Recognition of a PepSY domain by a nanobody

The target is a PepSY domain-containing protein from Paenibacillus, possibly a single domain of it. Its binding site mixes hydrophobic side chains and accessible backbone groups on β-strands with polar and charged residues in loops. A binder must cover the nonpolar surface while compensating any polar group that it strips of water.

Target sequence: MSELRKEVTEEEVKQIALQHIAQNPSNTFNYHFMSINKSINRYPCWSVIFETRTFNGDLVDGPLVLGIDEYGEIIFIG

Starting nanobody: QVQLQESGGGLVQAGGSLRLSCAAAGRTDIINAMGWFRQAPGKEREFVGTMRWSDGNTYYADSVKGRFIISRDNAKNTVYLQMNSLKPEDTAVYYCAAIVFDRSLGVFEFYWGQGTQVTVSS

A model of the two together, with the target as the first chain:
Amino acid sequence: MSELRKEVTEEEVKQIALQHIAQNPSNTFNYHFMSINKSINRYPCWSVIFETRTFNGDLVDGPLVLGIDEYGEIIFIG
Amino acid sequence: QVQLQESGGGLVQAGGSLRLSCAAAGRTDIINAMGWFRQAPGKEREFVGTMRWSDGNTYYADSVKGRFIISRDNAKNTVYLQMNSLKPEDTAVYYCAAIVFDRSLGVFEFYWGQGTQVTVSS
Repeated sequence: MSELRKEVTEEEVKQIALQHIAQNPSNTFNYHFMSINKSINRYPCWSVIFETRTFNGDLVDGPLVLGIDEYGEIIFIG
Repeated sequence: QVQLQESGGGLVQAGGSLRLSCAAAGRTDIINAMGWFRQAPGKEREFVGTMRWSDGNTYYADSVKGRFIISRDNAKNTVYLQMNSLKPEDTAVYYCAAIVFDRSLGVFEFYWGQGTQVTVSS
């Protein structure tokens, strides 16, 4: 019998995403946490959305979005 | 709507290789990434690897790094999974996925193929 993998909580997902941002800073932009959503339709996936701003604070078109699975693995960054 | 069709599954001996294909049809202009997931009997579906469609950048699960290679044919909207150094633990149904970001809901949406069986015998 296999053990069930532990599912991450919303707060754990947010912290995983924030840690990724902190470990991968941009020389051009600041990323500010905006929202976190979970899709359960065709596949359970957390989407953590960051606003992209210049260092002067101007909003840049196109957010940074991390796709994180139920077990905390980053599976896509868009 | 995106439709996916996988092919290339089968039986292979440990240490062998196999190549899976997945062709996308329909609204292919909205696809942000394509990739592969797998599900062994009695287990949850697990991430194998994805390719970002805009630049071809790839992401792999640790269990397959160095052994599996994702590639594509843009002219055919087709993604491939080259599986090398196969182990019995790689036995699973392999699913192709197309990943689309829904801006209005702020989530990634997944479109799935029907799956193709890969069996690795010792």

Numbering is sequential along each chain, with no antibody scheme applied. All structures, and all verdicts on whether a mutation helps, harms or preserves binding, come from computation rather than measurement. Each mutant is compared with the parent sequence, the best design up to that point.

1. L105R, in CDR3, leaves predicted binding unchanged. The leucine only grazes target N37, and the arginine is similarly marginal against target N37 and S39. Neither side chain appears engaged enough for its chemistry to matter, so the parent sequence keeps leucine.

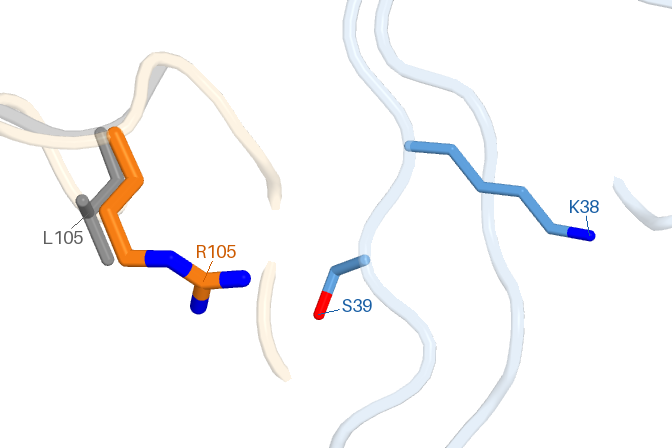
L105R beside target K38 and S39, with the old side chain gray, the new one orange and target residues blue. Throughout, dashed lines are the polar contacts of just the one model drawn; only those that persist from model to model count as bonds in the text.

2. The CDR2 mutant Y59L is predicted to bind better and becomes the parent sequence. Tyrosine makes only glancing contact with the target strand I75, F76 and I77, whereas leucine settles against these same residues. Its shape probably complements this hydrophobic stretch more closely than a rigid, flat ring can.

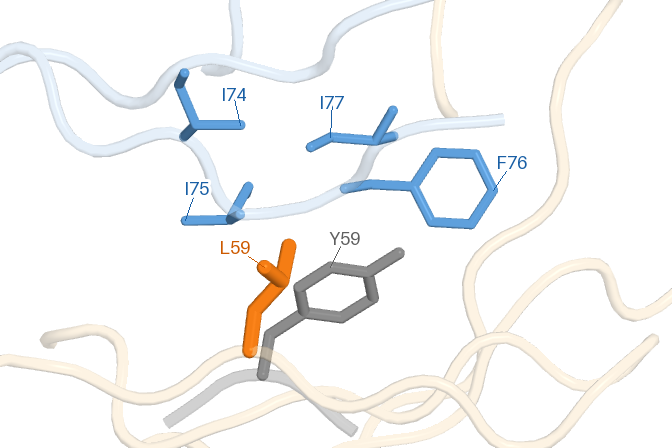
Y59L with target I74, I75, F76 and I77.

3. F108P, in CDR3, has no net predicted effect and is not retained. Phenylalanine lies against target S47, V65, G67 and F76, with a backbone hydrogen bond to S47. Proline keeps the F76 contact, and its backbone bonds to target N41 instead. Binder I99 also gains contact with F76 as binder R52 loses it. This rearrangement may offset the loss of the ring.

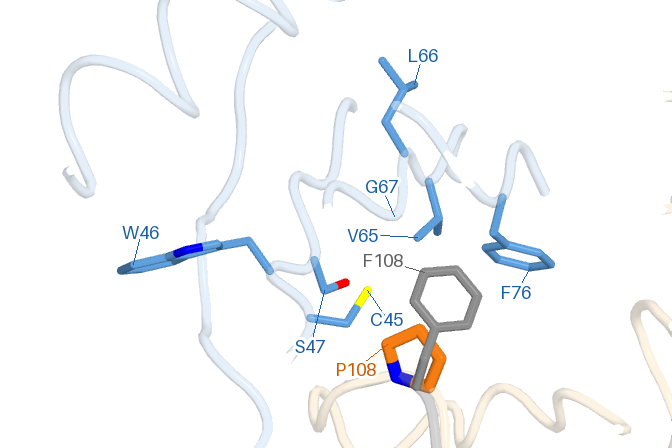
F108P with target residues including S47, V65, G67 and F76.

4. With L59V in CDR2, predicted binding is reduced, and leucine stays. Leucine rests on target I75, F76 and I77, but valine cannot be placed with confidence, so its contacts are unknown. Shorter and branched nearer the backbone, it may fail to reach the surface that leucine covers.

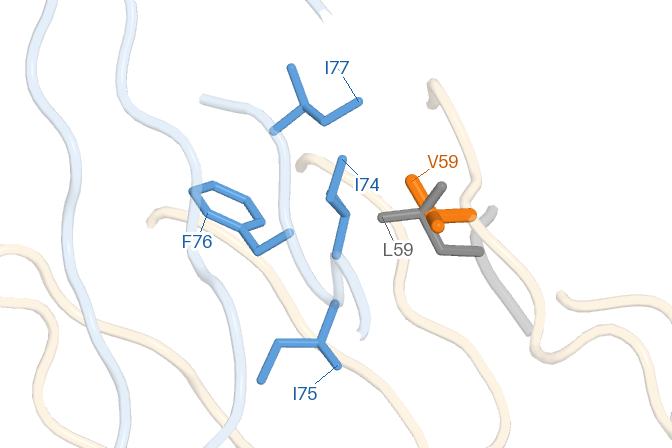
L59V with target I74, I75, F76 and I77.

5. The CDR3 mutant G106L ranks level with the parent sequence and is set aside. The backbone hydrogen bond to target N37 survives, and the added side chain reaches target I49, while binder F108 loses its packing against target S47. There is evidently room for a side chain, but the gain and loss may cancel.

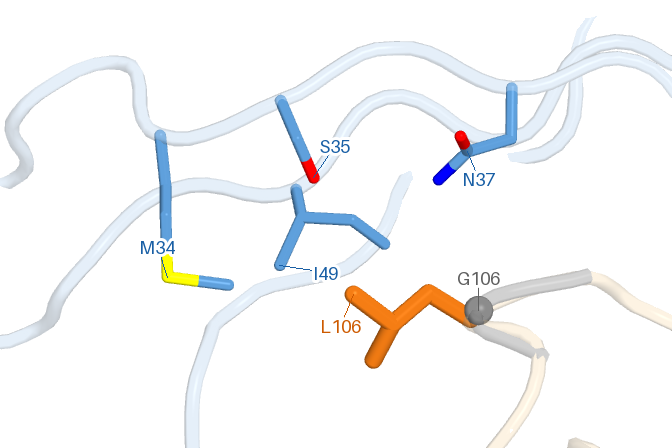
G106L with target M34, S35, N37 and I49.

6. Predicted binding is unchanged by G106Q, and glycine remains. Glutamine keeps the backbone bond to target N37 and reaches I49, again with loss of the contact between binder F108 and target S47. Binder V107 now meets target K38, and binder E109 hydrogen-bonds to target S39. Glycine, leucine and glutamine fare alike, suggesting that the backbone is what counts here.

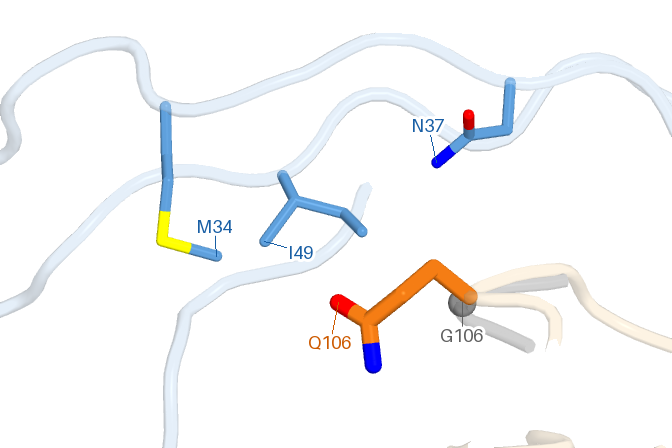
G106Q with target M34, N37 and I49.

7. For T50W, in CDR2, the predicted effect is strongly negative, and the mutation is discarded. Threonine hydrogen-bonds to the backbone of target I75, while the model gives no reliable placement for tryptophan. A bulky indole probably cannot fit where a small hydroxyl-bearing side chain approaches the strand so closely, although crowding and loss of the bond cannot be separated.

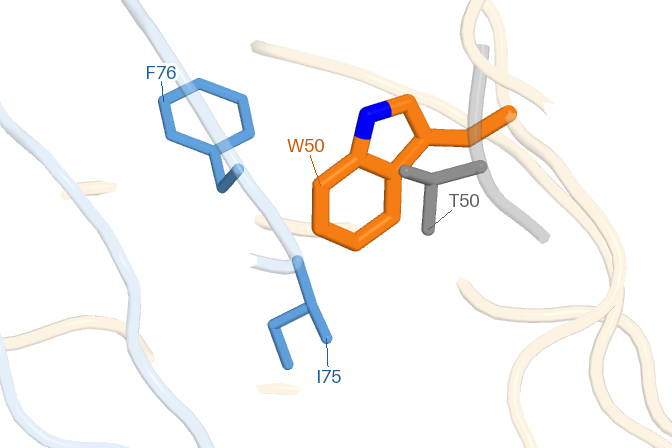
T50W with target I75 and F76.

8. F110H, in CDR3, is predicted to bind worse and is dropped. Phenylalanine sits against a largely nonpolar patch formed by target Y43, C45 and I75. Histidine's position is uncertain, so any explanation is tentative, but its smaller, polar ring would cover less of this patch and cost more to remove from water.

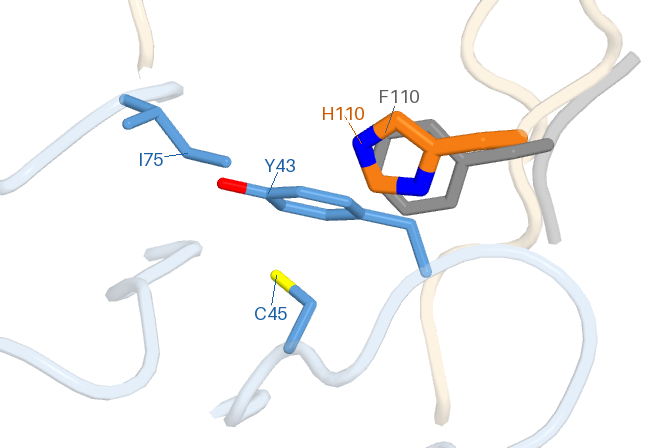
F110H with target Y43, C45 and I75.

9. A33L, in CDR1, neither improves nor reduces predicted binding, so alanine is kept. Both residues touch target F76. With leucine, binder I99 gains contact with that ring and binder R52 loses it, while binder F108 withdraws from target S47 and G67. Extra nonpolar bulk seems to be accommodated by redistributing the packing.

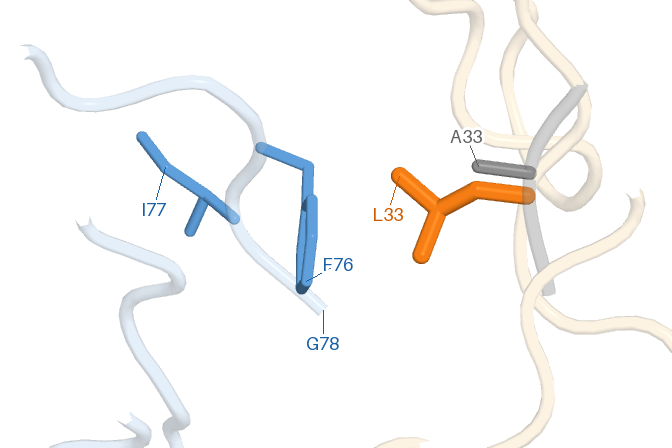
A33L with target F76, I77 and G78.

10. The predicted effect of F101W, in CDR3, is neutral, and it is not carried forward. Tryptophan covers target I49 and V65 just as phenylalanine does. Binder I99 picks up target F76, and binder F108 loses its packing with target S47. Either aromatic appears adequate for this aliphatic patch, since the larger ring finds no new partner.

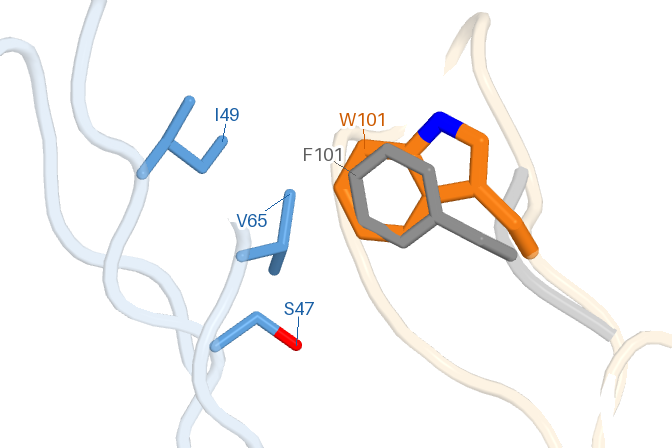
F101W with target S47, I49 and V65.

11. N57R, in CDR2, ranks higher and enters the parent sequence. Neither asparagine nor arginine holds a persistent contact with the target. The one gain is elsewhere, between binder framework residue E44 and target Y71. The contacts do not explain the improvement, and they give no grounds for crediting the positive charge.

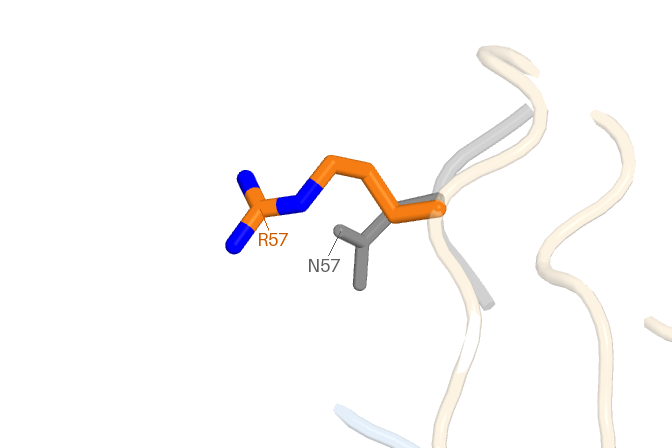
N57R, with no target residue near enough to be drawn.

12. Predicted binding is greatly improved by R52M, in CDR2, and this mutant becomes the parent sequence. Arginine lies on target F76 and hydrogen-bonds to the backbone of I77. Methionine gives up that bond and nestles against both residues, while the contact between binder E44 and target Y71 disappears. A flexible, uncharged side chain probably suits this hydrophobic strand better than a guanidinium group, whose desolvation the hydrogen bond may not repay.

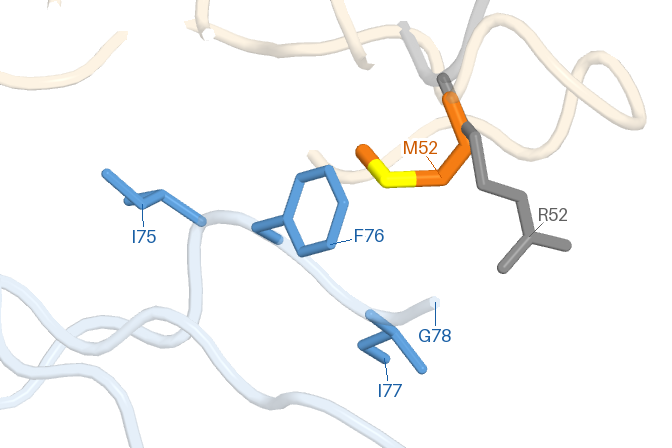
R52M with target I75, F76, I77 and G78.

13. The CDR3 charge reversal R103E leaves predicted binding where it was and is not adopted. Arginine only brushes target D61 and P63, and glutamate has no lasting contact. A substantial salt bridge to D61 should make such a reversal costly, so the position is probably too peripheral for charge to matter much.

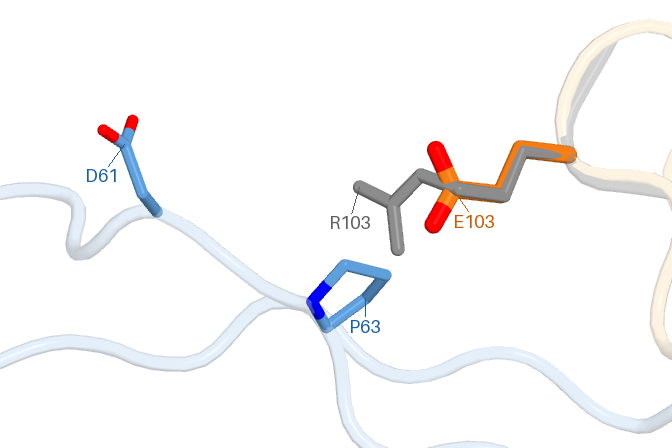
R103E with target D61 and P63.

14. R57Y, in CDR2, ranks about equal to the parent sequence, which keeps arginine. In this background arginine skims target I77, and tyrosine does no more. Since a neutral ring serves equally well, the earlier gain at this position is unlikely to depend on charge.

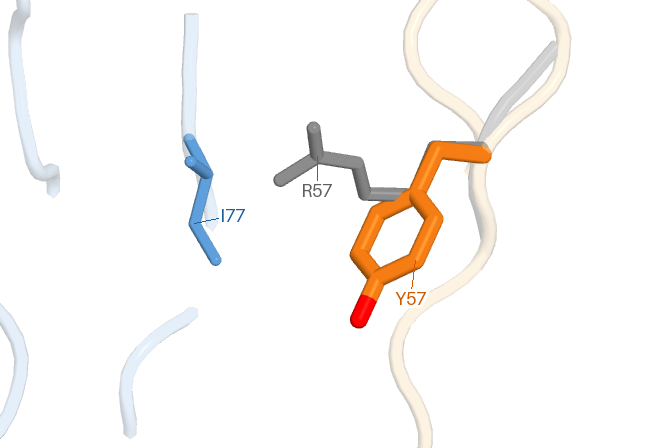
R57Y with target I77.

15. The CDR2 reversion L59Y is predicted to bind worse, and leucine is retained. Leucine now spans target I74, I75, F76 and I77, whereas tyrosine keeps only I77. A new hydrogen bond from binder R103 to the backbone of target G62 does not make up the difference. Leucine's advantage thus persists after the other CDR2 mutations, consistent with a closer fit to the strand.

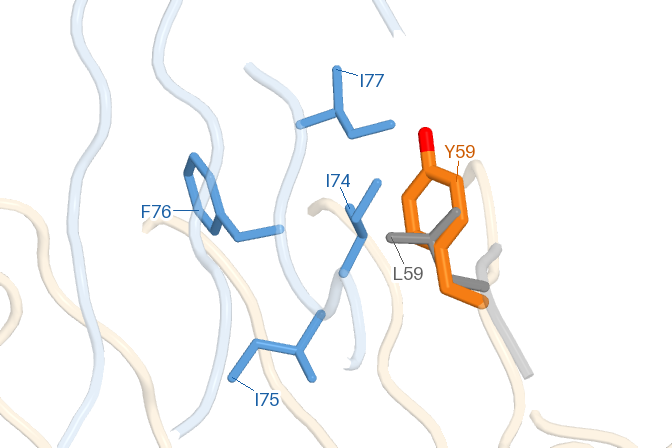
L59Y with target I74, I75, F76 and I77.

16. With R57V in CDR2, predicted binding holds steady, and arginine stays. Its faint contact with target I77 is lost, and valine forms no stable one. Arginine, tyrosine and valine appear interchangeable here, so the earlier benefit may have come from removing asparagine, for reasons the contacts do not reveal.

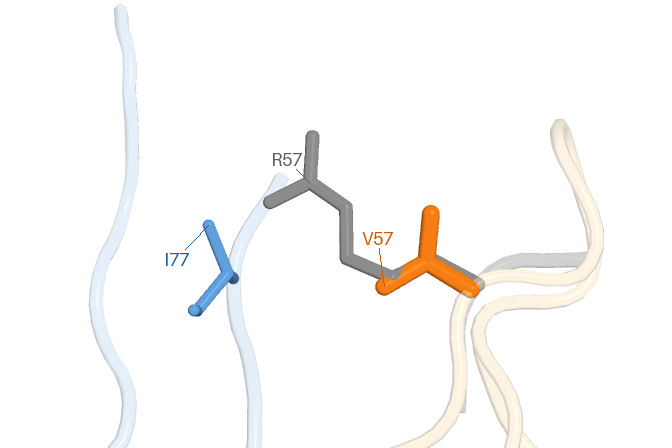
R57V with target I77.

17. The CDR3 mutant F110A ranks lower and is rejected. The ring's packing against target Y43, C45 and I75 gives way to marginal contact with N41 and R42, and binder F108 loses target W46. Binder R45 also ceases to lie near the like-charged target R42, but any relief is insufficient. Together with the histidine mutant, this suggests that the patch needs a large nonpolar side chain.

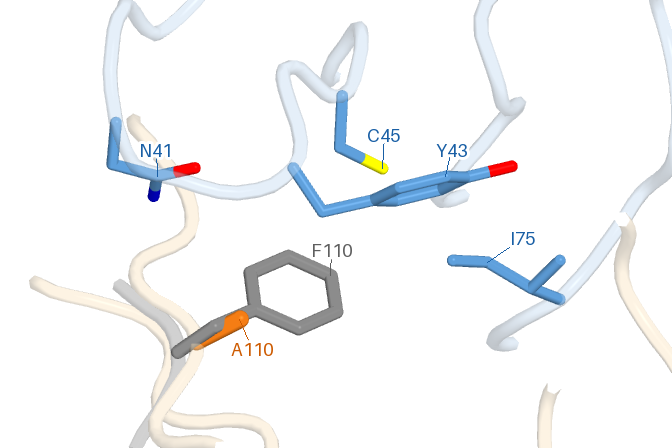
F110A with target N41, Y43, C45 and I75.

18. A33N, in CDR1, is predicted to bind much worse, so alanine remains. Asparagine preserves the contact with target F76 and adds a hydrogen bond to the backbone of I75. Because the similarly sized leucine is tolerated, polarity is a likelier cause than bulk. The amide may lose more on burial beside F76 than its new bond returns.

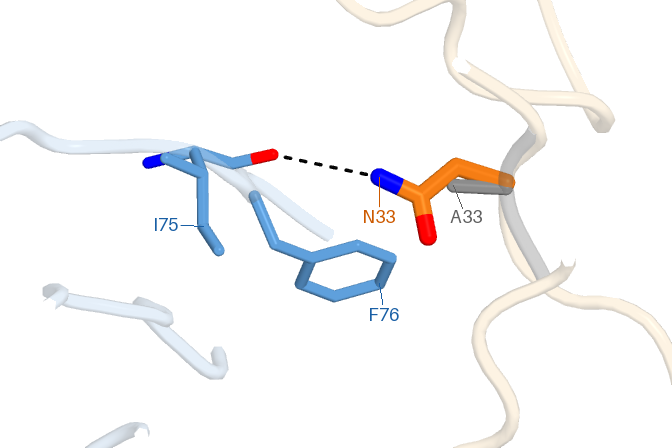
A33N with target I75 and F76.

The best design carries R52M, N57R and Y59L, all in CDR2. It is predicted to bind far better than the starting nanobody, and its interface is modelled with confidence.

Final nanobody: QVQLQESGGGLVQAGGSLRLSCAAAGRTDIINAMGWFRQAPGKEREFVGTMMWSDGRTLYADSVKGRFIISRDNAKNTVYLQMNSLKPEDTAVYYCAAIVFDRSLGVFEFYWGQGTQVTVSS

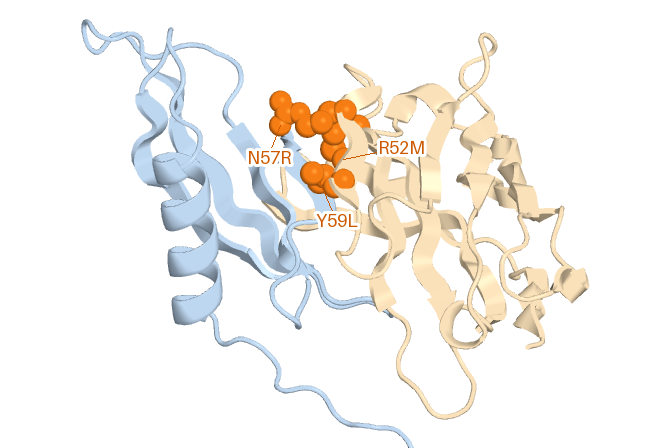
The final complex, with the target pale blue, the binder pale orange and side chains that differ from the start shown as orange spheres.

The predictions favor close nonpolar coverage of target I74 to I77. Binder position 52 does best with methionine, and position 59 with leucine rather than valine or tyrosine. Position 33 accepts alanine or leucine against target F76, while the small T50 bonds to the backbone of target I75.

On the neighboring surface, the predictions favor binder F110 over target Y43, C45 and I75, with framework F37, F47 and W112 helping to cover this region. Either phenylalanine or tryptophan at binder position 101 suits target I49 and V65. Binder F108 makes broad contact, although proline can replace it, and positions 57, 103, 105 and 106 allow varied side chains. The choices to avoid are tryptophan at 50, asparagine at 33 and probably 57, and a small or polar residue at 110. Around target F76, the predictions reward hydrophobic fit more than a hydrogen bond that requires burying an amide or a charge.